Side-chain replacements in a minibinder against an actinomycete glyoxalase-family protein

The starting design is a 93-residue minibinder that lays its second and third helices against a glyoxalase/bleomycin resistance protein/dioxygenase from Actinomycetes. Nothing here has been assayed: the structures and all effects on binding are model predictions.

Target: MPELPEKAAGSAGVVSHIGLCVSDYERSLRFYTEGLGFEVAEGYDIGSSLAGLAEVEPPVRCRSQMIVKGHTKLELLGWKTPTAEGSALTTRAQIGFTHLSVYVDDLAATEALLVSLGATPIERTRTRVPMPDGAMDVLFLADPDGIRVELVQVTREPGVQ

Starting binder: SRLRDEIERAIREFLDLLKREGFPDQVQAAVRRLAESLRRSGGRSLRRSLRVFARILRNLGRELGRRSRRAARRAFSRRARRFARLARRARRR

The two are predicted to dock like this:
Amino acid sequence: MPELPEKAAGSAGVVSHIGLCVSDYERSLRFYTEGLGFEVAEGYDIGSSLAGLAEVEPPVRCRSQMIVKGHTKLELLGWKTPTAEGSALTTRAQIGFTHLSVYVDDLAATEALLVSLGATPIERTRTRVPMPDGAMDVLFLADPDGIRVELVQVTREPGVQ
Amino acid sequence: SRLRDEIERAIREFLDLLKREGFPDQVQAAVRRLAESLRRSGGRSLRRSLRVFARILRNLGRELGRRSRRAARRAFSRRARRFARLARRARRR
């Protein structure tokens, strides 16, 4: 039996995960796994015994699904009871978590794939940012719930074809 | 090349299908941008792009199935298989 790592989660101020509440669990799971390359990790069905932790009144039915890409872990929260309410942030200068940013190898391919999974590109944000030895191409999309995802492609080329 | 010509025809037919099925302009534009990127690709990069086309077709077909558009979904599935075959041919040296 392997021993626990000497540096256990939470012992050095390591971020465990960032949570996302989504309206359609299966749709969002496909979006983040098939679209952005996250991999399914541990998952739990949260019941009424954790109503206090969840700050809701019983009965409680919620899927908590961890998904991982590299060192980043997201928690997808799929509420069945109570039903998820509200909407993603409506403005950009609104206090709170604003977006997830992901480095990609091929912006056009990732954009098209995410659009086919329910994303909406925010065209005005399509931007090329000069760098000392290349450029960054940046685009924001809204996921199926309006949660902002930023794609960043770094290119080190003397020019384009 | 004959492979490149077949790829271009497959992409054109896909874009025509998207227009006929009434997909939003942003979907069509994203596919057009992928097509432009694919034209600059070779080798493994070309193969990956062709597989992405197949995945996009399957995803959009799933969306049509949710809307009870079974005949349209079958057309997307057929085209997804075409791109998968093209990707396999692109693997050859």

The site centers on the target helix carrying A109, A112, L113, V115 and S116. Binder V27, A30, L34, V52, I56 and L60 cover this mostly nonpolar surface. Around them, binder R33 forms salt bridges with target E111 and E123, binder R55 hydrogen-bonds to the backbone of target E34, and binder N59 hydrogen-bonds to target S116. Each variant is built on, and compared with, the best design so far, which I'll call the working design. Replacements are always in the binder.

Here's my read on L34->F, in helix 2: probably no real difference in predicted affinity. Leucine touches target A109 and A112, and the ring extends that to A108, but binder V52 loses touch with A109. The gain and loss may cancel, and L34 stays.

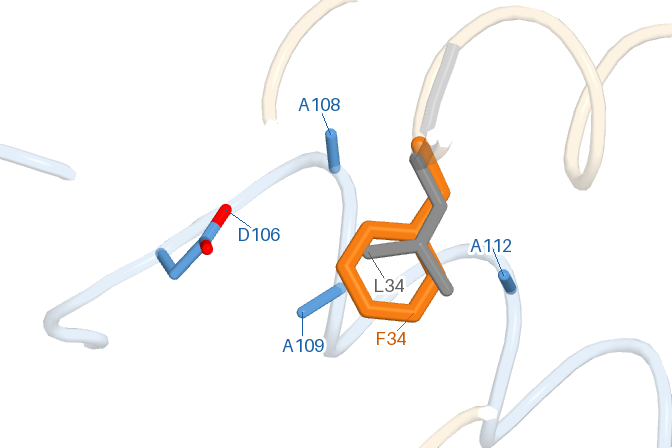
L34->F with target D106, A108, A109 and A112; in the close-ups, the old side chain is gray, the new one orange and target residues blue. Each close-up shows one of several predicted models, with close polar atoms joined by dashes; the description keeps to bonds found in a majority of the models.

Once I56->L is in helix 3, predicted affinity is far lower. Isoleucine rests against target A112, L113 and S116, while leucine misses S116. The two are the same size, so I suspect shape matters: isoleucine branches right beside the backbone, leucine one carbon farther out.

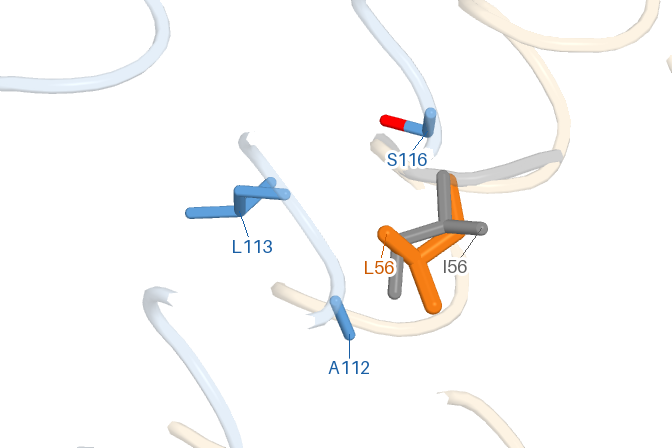
I56->L with target A112, L113 and S116.

For I56->V, the predicted binding call is unchanged. Valine keeps the early branch and the contacts with target A112 and S116, giving up L113. Elsewhere, binder S37 gains a hydrogen bond to target D106, and binder R62 stops leaning on target R30. L113 looks dispensable for this position, but the working design keeps I56.

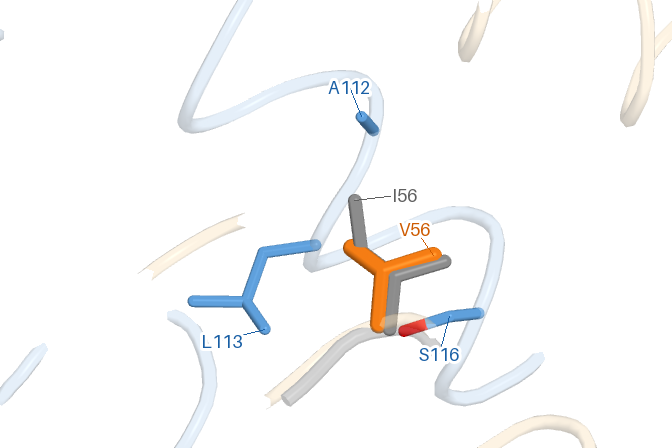
I56->V with target A112, L113 and S116.

The binder with Q26->D and R40->H, both in helix 2, is a weaker predicted hit. Aspartate touches target P121 just as glutamine does, and position 40 has no steady contact either way. The pair makes the binder less positive, but the contacts don't explain the loss, and I can't assign it to either replacement.

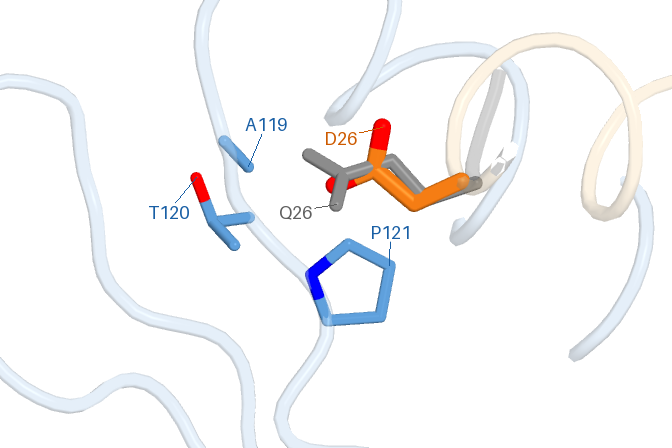
Q26->D with target A119, T120 and P121.

My read on S37->R, in helix 2, is a loss in predicted affinity. Serine only grazes target D106 and A108, whereas arginine forms a salt bridge with D106 and lies against A108. That looks favorable, so the contacts don't account for the result. Immobilizing a long side chain and stripping its water may cost more than the bridge returns.

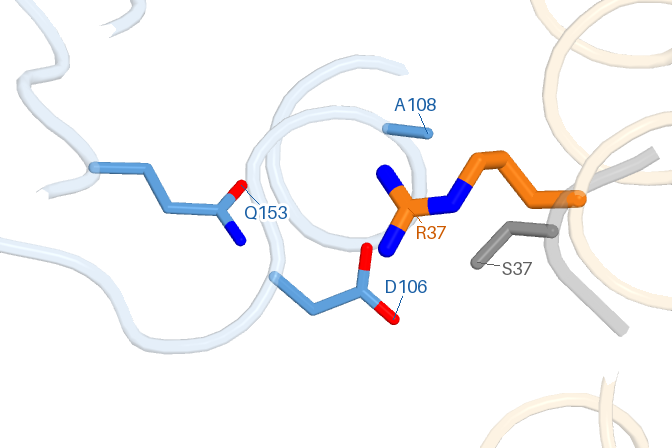
S37->R with target D106, A108 and Q153.

With I56->Y in the sequence, affinity is expected to be far lower. The model finds no reliable placement for this binder, so there are no new contacts to read. Presumably the ring is too bulky for the space isoleucine fills against target A112, L113 and S116.

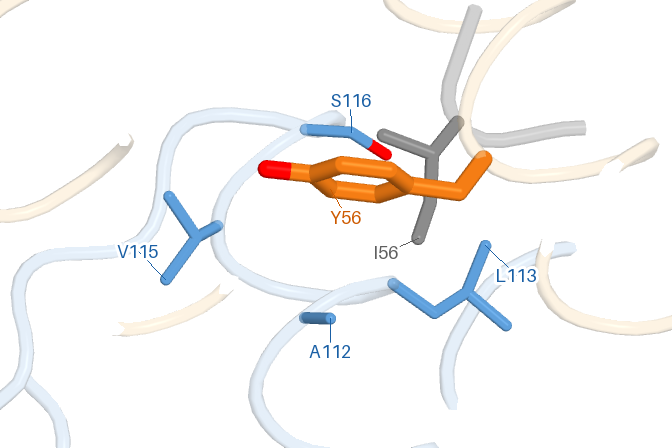
I56->Y with target A112, L113, V115 and S116.

For V52->L with R62->F, both in helix 3, the call is weakened predicted binding. Leucine keeps valine's contact with target A109 and adds L113. Phenylalanine still lies against target R30, without arginine's like-charge repulsion. Both sound helpful, so the loss goes unexplained, and neither replacement is tested alone.

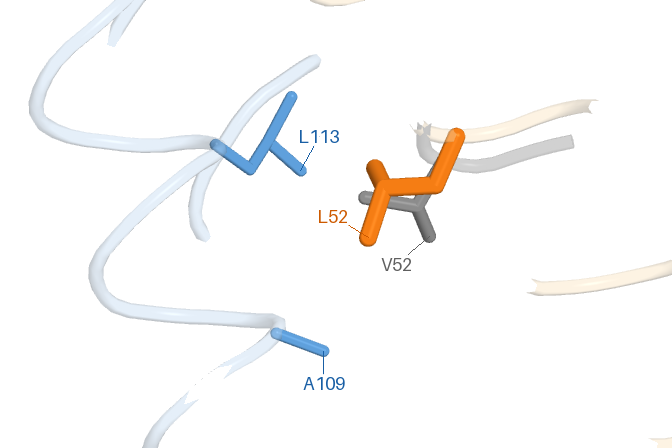
V52->L with target A109 and L113.

The binder with Q26->Y is a stronger predicted hit. Glutamine touches only target P121, while tyrosine spreads across V115, T120 and P121, where the target helix gives way to a loop. Aromatic rings sit well against proline and methyl groups, and the extra buried surface is the likely reason. Y26 joins the working design.

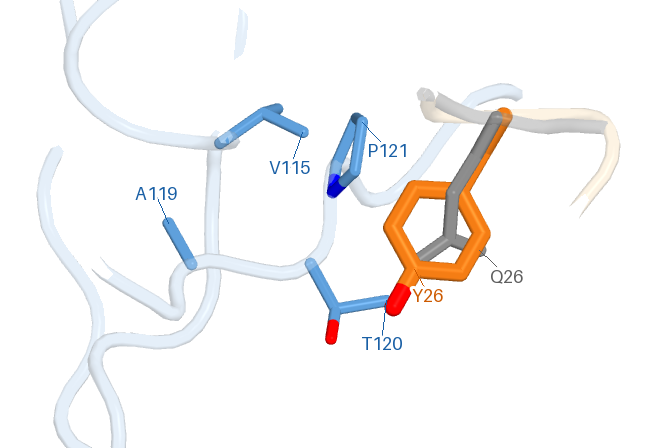
Q26->Y with target V115, A119, T120 and P121.

Here's my read on I56->V with E63->Q, both in helix 3: probably a gain in affinity, going by the model. In this background, isoleucine and valine both touch target A112 and S116. E63 has no steady partner, but glutamine hydrogen-bonds to the backbone of target S116, plausibly because its amide can donate a hydrogen where glutamate cannot. Binder S37 also gains its hydrogen bond to target D106.

Valine's neutral showing in the starting design makes Q63 a tempting explanation, but no variant isolates it. Both replacements are carried forward.

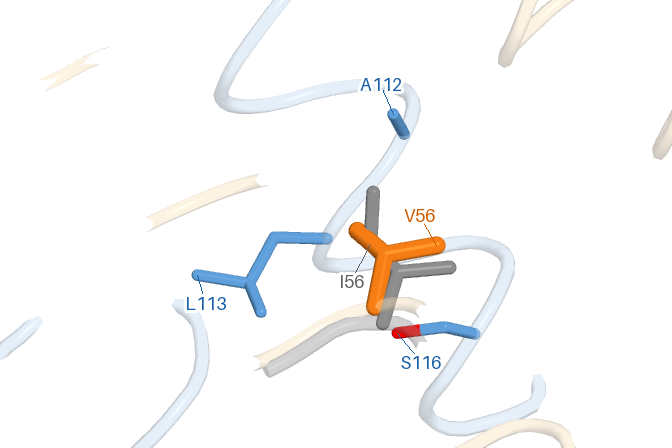
I56->V with target A112, L113 and S116.

Once S37->R goes into this updated working design, predicted affinity is essentially unchanged. Arginine trades serine's hydrogen bond to target D106 for a salt bridge and side-chain contact with the same residue. The outcome is milder than before, but the bridge pays off in neither background, and S37 stays.

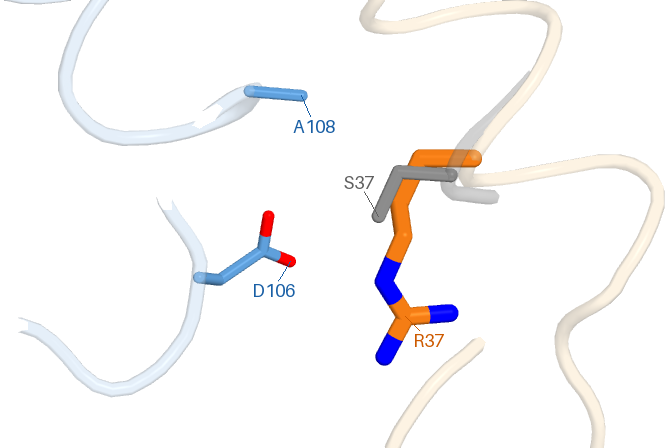
S37->R with target D106 and A108.

For A30->L, in helix 2, the predicted binding call is greatly weakened. Alanine nestles against target E111, A112 and V115, and leucine keeps only A112 and V115. Binder V27 also loses target V115, while binder R33 loses its salt bridge to target E123 and its contact with R126. I infer that the extra bulk pries the helices apart.

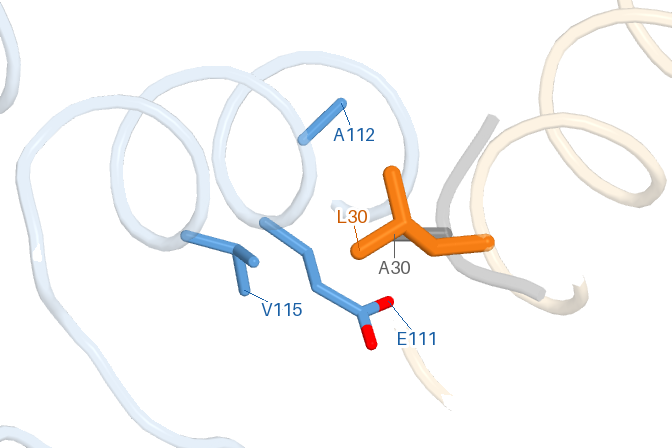
A30->L with target E111, A112 and V115.

The binder with A30->I is a weaker predicted hit, though the drop is smaller than with leucine. Isoleucine keeps alanine's partners, and binder V52 and V56 now reach target L113. However, binder V27 loses target V115, binder L34 loses target A112, and the hydrogen bond from binder S37 to target D106 disappears. Again, a larger side chain seems to unseat its neighbors, so A30 stays.

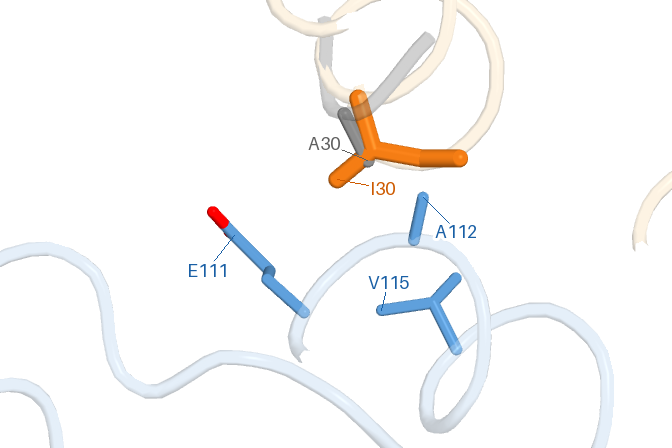
A30->I with target E111, A112 and V115.

My read on S41->Q with R58->K is probably no real difference in modeled affinity. In the loop after helix 2, glutamine reaches target D106 with a hydrogen bond that serine doesn't make. Position 58, in helix 3, has no steady contact before or after. The new bond may be too exposed to water to matter, and the pair isn't kept.

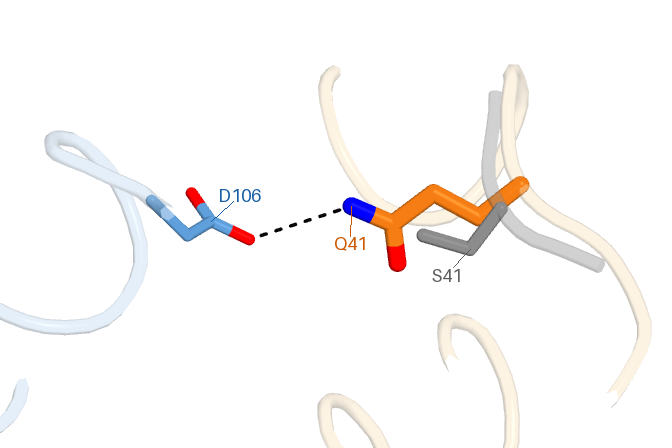
S41->Q with target D106.

With V56->Q in place, predicted affinity is far lower. Valine sits against target A112 and S116, but the glutamine variant has no trustworthy bound structure. A longer, polar side chain probably fits this snug spot poorly, and burying an amide without partners is costly.

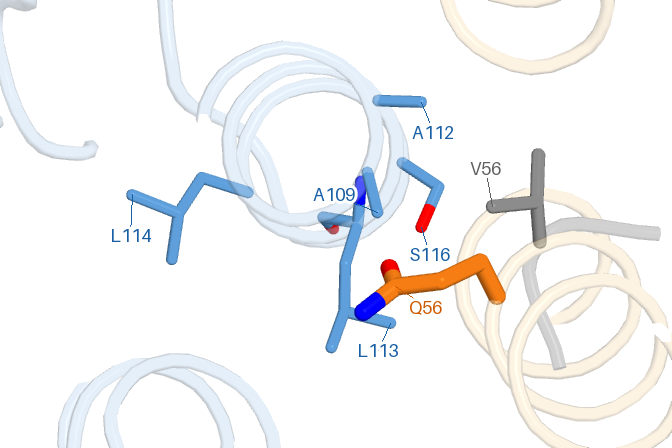
V56->Q, laid onto the earlier design's pose, with target A109, A112, L113, L114 and S116.

For S49->R, in helix 3, the call is unchanged predicted binding. Serine just brushes target D106, while arginine forms a salt bridge with it. As at position 37, pairing a charge with this aspartate brings no clear benefit, perhaps because water competes well at the rim. S49 stays.

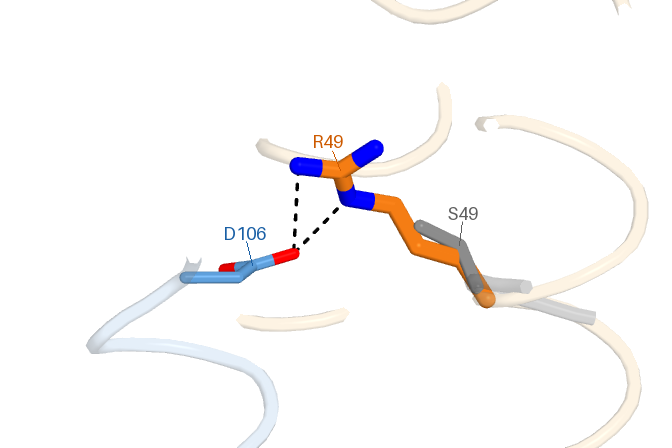
S49->R with target D106.

The binder with R92->A is a comparable predicted hit. This position lies in the C-terminal tail, and neither side chain makes steady contact with the target, which fits the lack of effect. The working design keeps R92.

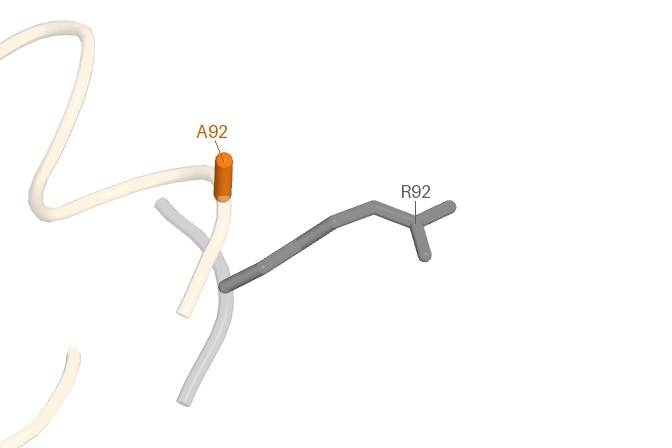
R92->A, with no target residue close enough to be drawn.

The best design overall carries Q26->Y, I56->V and E63->Q. It is predicted to bind far better than the start, and its modeled interface is confident.

Final binder: SRLRDEIERAIREFLDLLKREGFPDYVQAAVRRLAESLRRSGGRSLRRSLRVFARVLRNLGRQLGRRSRRAARRAFSRRARRFARLARRARRR

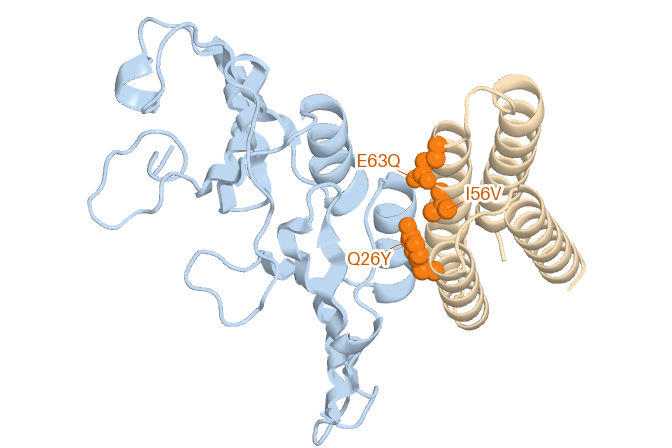
The final complex, with the target pale blue, the binder pale orange and side chains that differ from the start as orange spheres.

For this target, the predictions favor a close fit of modest side chains over A112, V115 and S116. Binder position 30 does best as alanine, and position 56 as valine or isoleucine. Binder V27, L34, V52 and L60 complete the nonpolar face, with phenylalanine tolerated at 34. Bulk is rewarded at 26, where tyrosine covers target V115, T120 and P121. The favored design also retains the R33 salt bridges and the hydrogen bonds from R55 and N59, though none is tested directly, and its Q63 bonds to the backbone of target S116.

The predictions argue against leucine or isoleucine at binder position 30, and against leucine, tyrosine or glutamine at 56. They also give no reason to chase target D106 with longer polar side chains at 37, 41 or 49, since those variants come out neutral at best.